# Substitutions in a minibinder against a putative pre-16S rRNA nuclease

The target is a putative pre-16S rRNA nuclease from Gammaproteobacteria: MGNIMTTILAIDYGQKKIGLAVGQMITQTAQPLDVIFIKGDFWLKINKIFKEWQPAAVVIGEPKLADDTPHPLEKLIESFIFELKKRYNVKIYRENEAFTSFEASQYHTGANYNKPVDAHAAAIILESWMRANHA

The starting binder is a helical minibinder of 78 residues: SDEEALRKQVPFTRDILAVLKKMIRKLGDPPDLVAGLQALYDQLEAYKKVPVDDRPAARTALQQNIDALHARIQRAAQ

A model of the two together, with the target as the first chain:
């Protein structure tokens, strides 16, 4: 048992950008929300998302290389998770994101294509996590 | 923008209520649960008119009421 929170925020943390999606366990669906560039005080933009959506939990994609070699972003993701916990006191889940043609195709250029793709990657992460944690 | 957030939040919430409606219908539409769902639809309509500064509190209240009705539905299904 357990009350499934109505709002879960998913984060695809990249080198230069953060993709965002929101979803809920009761519908088993997620939708792309936005992309935030990692420059300046991007925490102001993250705080605005938390104020607007008040997520009960966060799912963060954690890409790993083949053979479980840690991804180069691992230390940055750990620091980001630490800041999230410090600022919002929310439960954080990690979803292992295997390298696939998905990652290669999702980071190809194109202003409109690039922006929706990063937020869609976050939505895919959330849907994958929800499937694995479905009771 | 604040207007764009609202535009995404309303359908997001309406989809949740649609699932609750289907769950209640599978139980034979118990009157107390039907009334609870109607109150949530009314609360969502009121949410559309909440001033921006008050939206975080109003959204928290709406989320809590959704969770409460969901728990009532689950108990009724046992």
């Amino acid at each position: 048992m357990g009350n499934i929170m109505t709002t879960i925020l998913a984060i695809d943390y990249g080198q230069k950008k953060i993709g965002l999606a929101v979803g809920q366990m009761i519908t088993q669906t997620a939708q792309p929300l936005d992309v935030i560039f990692i420059k300046g005080d991007f925490w102001l933009k993250i705080n605005k998302i938390f104020k607007e959506w008040q997520p009960a939990a966060v799912v963060i994609g954690e890409p790993k290389l083949a053979d479980d070699t840690p991804h180069p972003l691992e230390k940055l993701i750990e620091s980001f998770i630490f800041e999230l916990k410090k600022r919002y006191n929310v439960k954080i889940y990690r979803e292992n994101e295997a390298f696939t043609s998905f990652e290669a195709s999702q980071y190809h250029t194109g202003a409109n294509y690039n922006k929706p793709v990063d937020a869609h990657a976050a939505a895919i992460i959330l849907e994958s996590w929800m499937r694995a944690n479905h009771a | 923008s604040d207007e764009e957030a609202l535009r995404k939040q309303v359908p997001f919430t309406r989809d949740i209520l649609a699932v609750l409606k289907k769950m209640i219908r599978k139980l034979g539409d118990p009157p107390d649960l039907v009334a609870g769902l109607q109150a949530l639809y009314d609360q969502l309509e009121a949410y559309k008119k909440v001033p921006v500064d008050d939206r975080p509190a109003a959204r928290t209240a709406l989320q809590q009421n959704i969770d409460a009705l969901h728990a009532r539905i689950q108990r009724a299904a046992q």

The target site combines strand residues (V22, G23, Q24, Q31, L33), a helical stretch (K48, K51, E52, W53) and loops (I4 through T7, I26, T27, Q54). All structures and binding effects here are computed, and would need experiments to confirm them.

Each mutant is built on and compared with the parent sequence, meaning the best design so far. Initially that is the starting binder, which has no reliably modelled position on the target.

## Mutant 1: F12A+Q63L+D67V

F12A+Q63L+D67V is a predicted regression from the parent sequence. The binder loses an aromatic ring on helix 1 and trades two polar side chains on helix 3 for hydrophobic ones. Neither version docks convincingly, so contacts cannot explain the loss, and the substitutions are dropped.

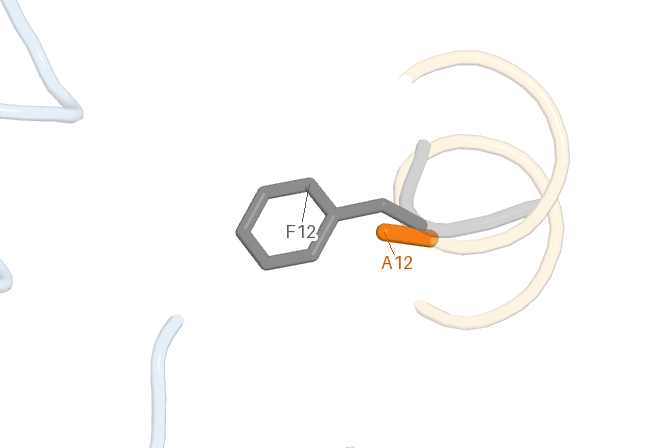
F12A, with the old binder laid onto the new pose and no target residue near enough to draw; close-ups show old side chains in gray, new ones in orange and target residues in blue. Throughout, dashed lines are the polar contacts of just the one model drawn; only those that persist from model to model count as bonds in the text.

## Mutant 2: M23T+P56V+R59K

With M23T+P56V+R59K in place, the binder is predicted to underperform the parent sequence. Helix 1 gets a smaller, more polar residue, while helix 3 loses a proline and keeps a positive charge at position 59. The binding mode remains uncertain, and the set is discarded.

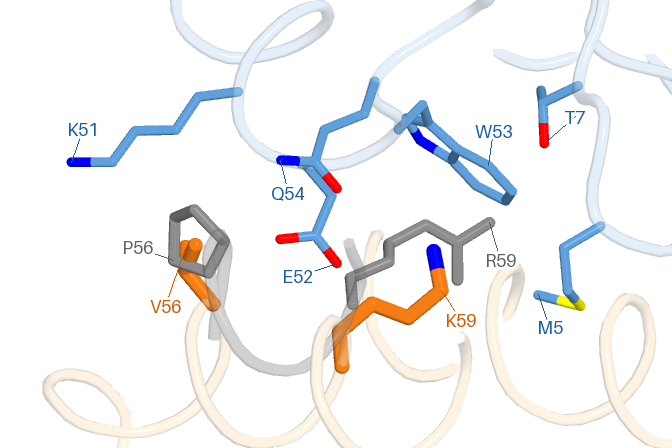
R59K and P56V, with target M5, T7 and K51 through Q54.

## Mutant 3: N65D

Once N65D is introduced, the computed interaction stays about the same. This adds a negative charge to binder helix 3 with little change in shape. There is still no dependable placement, and the parent sequence stands.

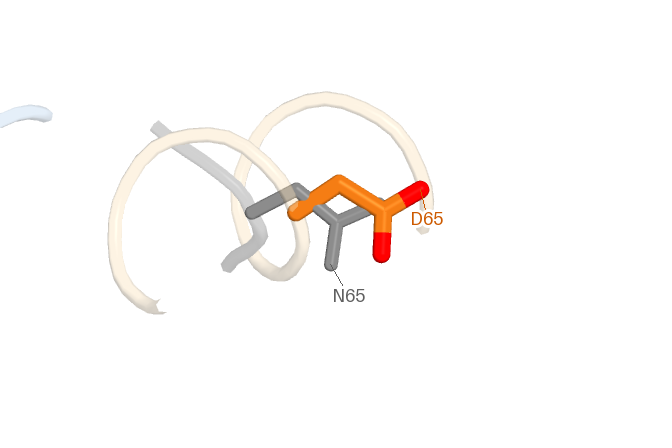
N65D, with no target residue close enough to draw.

## Mutant 4: D15E+I16R+A71R

The binder is changed by D15E+I16R+A71R, and predicted binding suffers. An acidic side chain lengthens and two nonpolar ones become arginines. Without a trustworthy complex, none can be singled out, and none is kept.

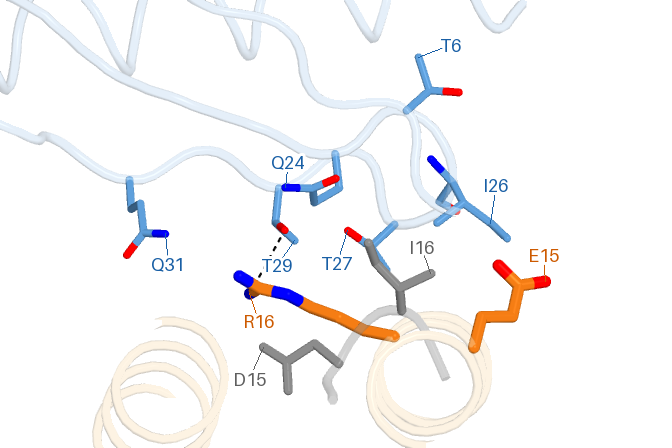
I16R and D15E, with target T6, Q24, I26, T27, T29 and Q31.

## Mutant 5: Y41Q

Y41Q is a step down from the parent sequence in computed binding. A flexible amide replaces an aromatic ring on binder helix 2. Neither design has reliable contacts to interpret, and the tyrosine stays.

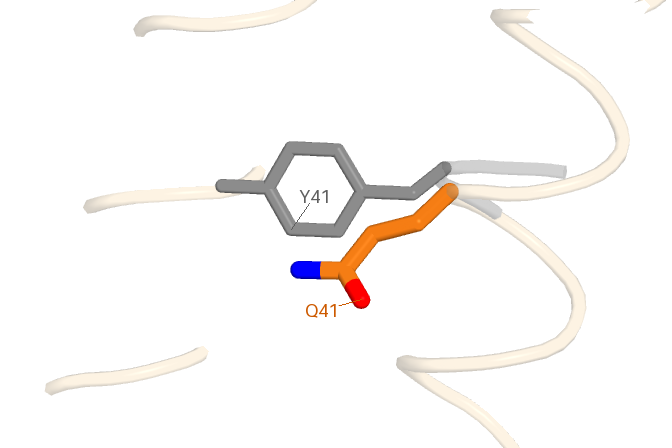
Y41Q, with no target residue within drawing range.

## Mutant 6: R25E+R59F+N65D

With R25E+R59F+N65D in place, the binder is predicted to outbind the parent sequence by a wide margin. A well-defined complex appears, in which binder F59 rests against target W53. Binder E25 and D65 make no consistent contact with the target.

A phenyl ring suits tryptophan's broad face and can be buried without the cost of desolvating a charge, so R59F is a plausible driver. It is not isolated, though: N65D does little alone, but R25E or the combination could matter. All three enter the parent sequence.

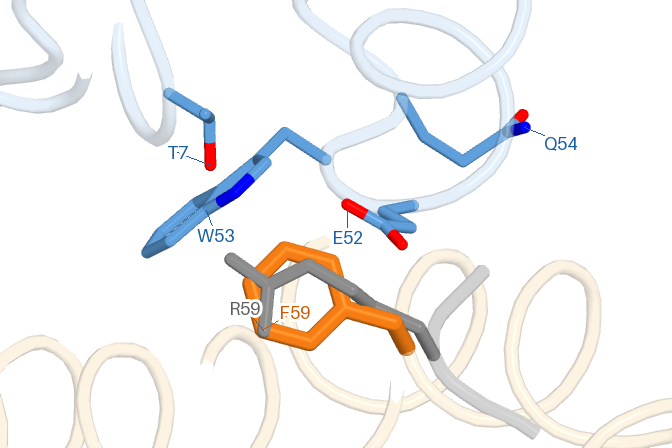
R59F, with target T7, E52, W53 and Q54.

## Mutant 7: A5Q+L20F+D67P

Once A5Q+L20F+D67P is introduced, the modelled interaction weakens sharply. In the parent sequence, binder A5 sits against target E52, binder L20 meets target I26, and binder D67 grazes target G2, N3 and T6. The mutant has no clear docking position.

The larger side chains may crowd the interface, and proline may distort helix 3 because it cannot donate a backbone hydrogen bond. These effects cannot be separated, and the set is dropped.

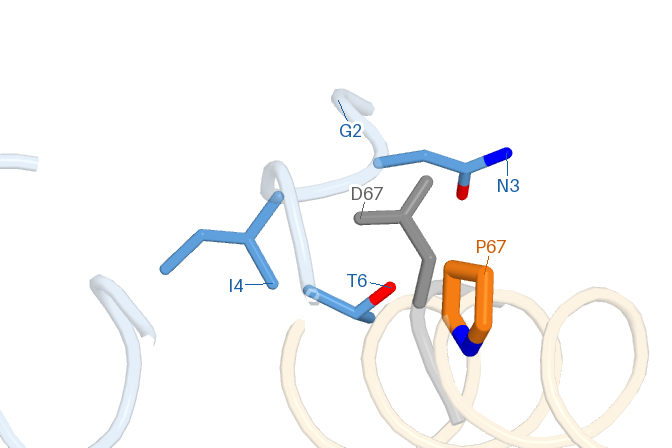
D67P, with target G2, N3, I4 and T6.

## Mutant 8: F12I

The binder is changed by F12I, and a large predicted loss of binding follows. Binder F12, on helix 1, nestles among target T7, V22, G23, Q24 and W53, where loop, strand and helix meet. With isoleucine, the complex becomes uncertain.

Hydrophobicity alone seems insufficient. Target G23 has no side chain, which probably leaves space that a flat ring fills better than a short, branched group. F12 stays.

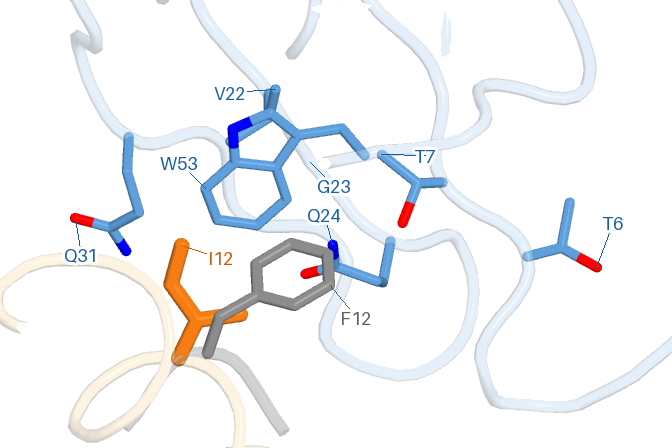
F12I, with target residues including T7, V22, G23, Q24 and W53.

## Mutant 9: Q63R

Q63R is a major predicted regression from the parent sequence. Binder Q63, on helix 3, lies against target T6, whereas the arginine version cannot be placed reliably. Arginine is longer and charged, and its side chain cannot accept hydrogen bonds, so it may fit this polar loop less well than an amide. Glutamine is retained.

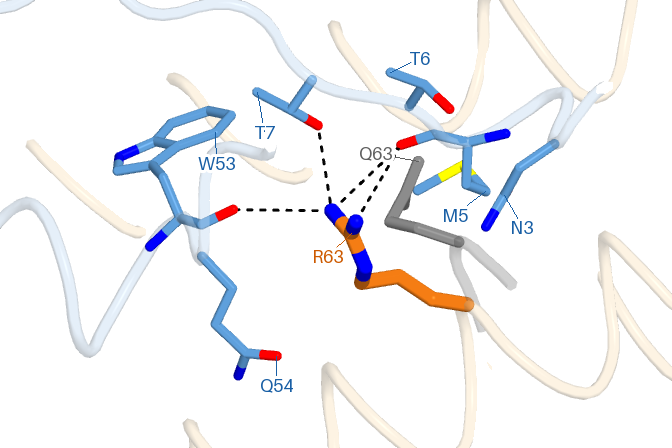
Q63R, with target N3, M5, T6, T7, W53 and Q54.

## Mutant 10: D67K

With D67K in place, the binder is expected to fall far short of the parent sequence. Binder D67 only brushes target G2, N3 and T6, while the lysine settles against target M5 and T6.

Closer contact does not explain the loss. Positive charge may be unwelcome beside the target's N-terminal segment, but that is only an inference. The aspartate stays.

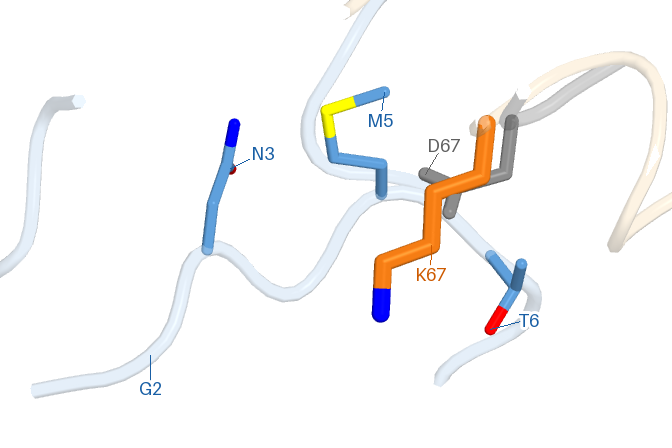
D67K, with target G2, N3, M5 and T6.

## Mutant 11: I16R+V19A+Q63K

Once I16R+V19A+Q63K is introduced, predicted binding weakens greatly. In the parent sequence, binder I16 contacts target Q24 and I26, binder V19 covers target I26 and T27, and binder Q63 meets target T6. The mutant loses that defined arrangement.

Arginine and alanine probably spoil the hydrophobic cover over target I26, while lysine again makes binder position 63 positive. Any of these could be responsible, and all are discarded.

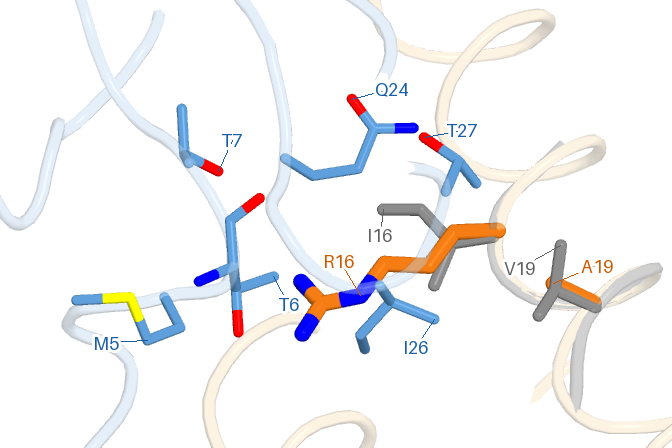
I16R and V19A, with the mutant laid onto the earlier design's pose and target residues including Q24, I26 and T27.

## Mutant 12: F12H

The binder is changed by F12H, and computed binding is severely impaired. Phenylalanine's fit against target T7, V22, G23, Q24 and W53 gives way to an unresolved binding mode.

Histidine is flat and aromatic, but smaller and more polar. Together with F12I, this suggests that the position needs ring shape and hydrophobic bulk together. F12 is kept.

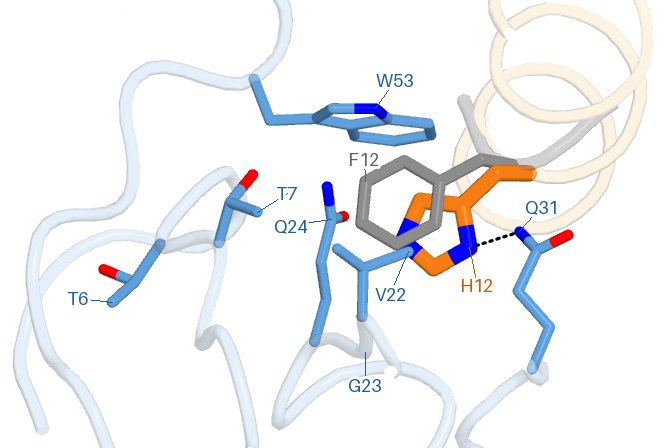
F12H, with target T6, T7, V22, G23, Q24, Q31 and W53.

## Mutant 13: K26E

K26E is a predicted improvement on the parent sequence. Neither lysine nor glutamate at this position on binder helix 1 touches the target consistently, so contacts offer no explanation. The charge reversal might help through longer-range electrostatics or the binder's own stability. It is carried forward.

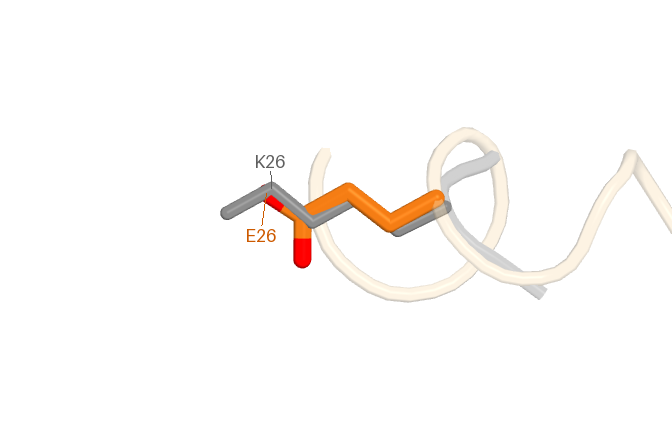
K26E, with no target residue near enough to show.

## Mutant 14: T60F

With T60F in place, the binder is expected to outbind the parent sequence. Binder T60, on helix 3, scarcely reaches target Q54, whereas phenylalanine lies against it. The larger ring plausibly closes a gap, and glutamine, although polar, offers methylenes and a flat amide to rest on.

The gain comes despite the loss of a backbone hydrogen bond from binder F12 to target Q24. T60F joins the parent sequence.

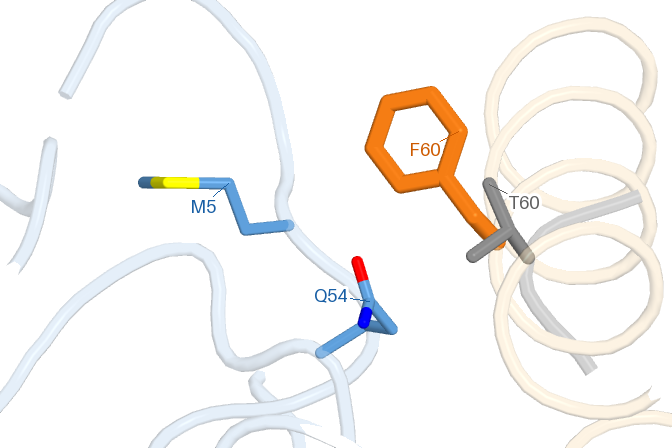
T60F, with target M5 and Q54.

## Mutant 15: Y41Q

Once Y41Q is introduced into the current parent sequence, the predicted interaction is essentially unchanged. Neither side chain on binder helix 2 engages the target steadily. Elsewhere, binder H70 loses its contact with target I4 at no evident cost.

The same substitution is unfavorable in the starting binder, so its effect appears to depend on background. It is not adopted.

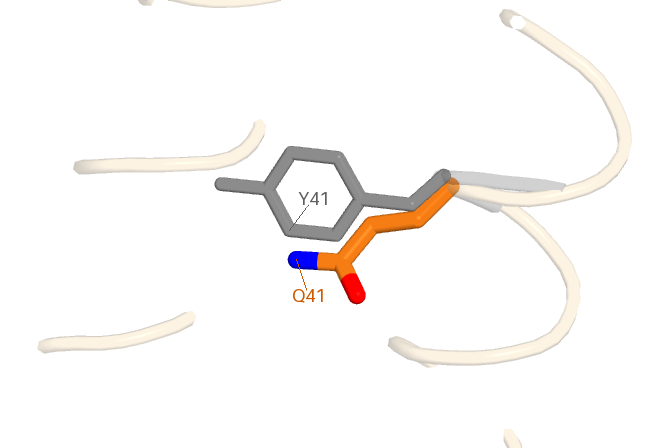
Y41Q, with no target residue close enough to appear.

## Mutant 16: D67W

The binder is changed by D67W, with about no net effect on predicted binding. Binder D67 now rests against target I4, and tryptophan does likewise. Meanwhile, binder Q63 loses its hydrogen bond to target T7, and binder I66 and H70 lose contact with target T6 and I4, respectively.

The large ring may compensate for what it displaces. Its tolerance suggests that D67K suffers from added positive charge more than from size or loss of the acid, although the backgrounds differ. D67 stays.

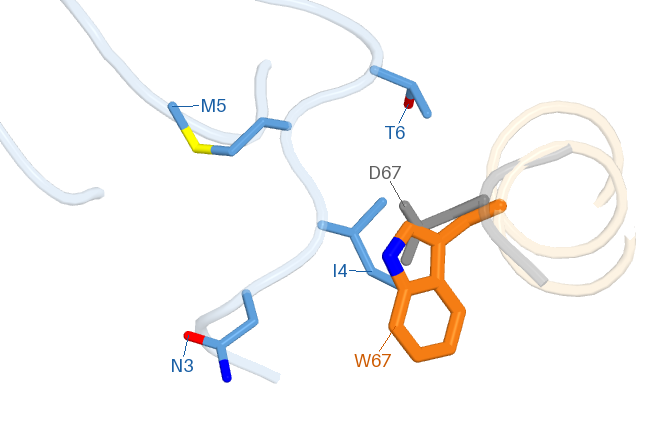
D67W, with target N3, I4, M5 and T6.

## The resulting design: R25E+K26E+R59F+T60F+N65D

The best design overall is mutant 14: SDEEALRKQVPFTRDILAVLKKMIEELGDPPDLVAGLQALYDQLEAYKKVPVDDRPAAFFALQQDIDALHARIQRAAQ

It is predicted to bind far better than the starting binder, through a confidently modelled interface on helices 1 and 3.

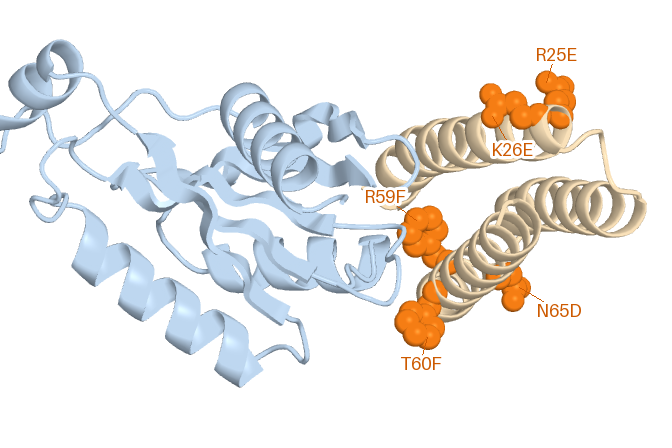
The whole final complex, with the target pale blue, the binder pale orange and side chains that differ from the start as orange spheres.

## What this target wants from a binder

The predictions favor aromatic rings around target W53 and Q54. Binder F12 sits between target W53 and the V22–Q24 strand, and neither isoleucine nor histidine replaces it. Binder F59 also meets target W53, and binder F60 covers target Q54; of these two, only F60 has a benefit shown in isolation.

Beside those rings, the favored design covers target I26 with the aliphatic binder residues I16, V19 and L20. It keeps a neutral amide at binder Q63, which hydrogen-bonds to target T7 and the backbone of target W53. Binder I66, D67 and H70 line the target's N-terminal loop.

Polar contacts complete the modelled interface, though no substitution tests them. Binder D2 forms a salt bridge with target K48 while lying near the like-charged target E52. Binder K8 and Q9 hydrogen-bond to the backbones of target L33 and E52, respectively. Away from direct contact, glutamate is favored over lysine at binder position 26.

The predictions argue against smaller or more polar side chains at binder position 12 and positive charge at 63 or 67. More tentatively, since the evidence comes from combined substitutions, they disfavor proline at 67 and charging, trimming or enlarging the aliphatic residues over target I26.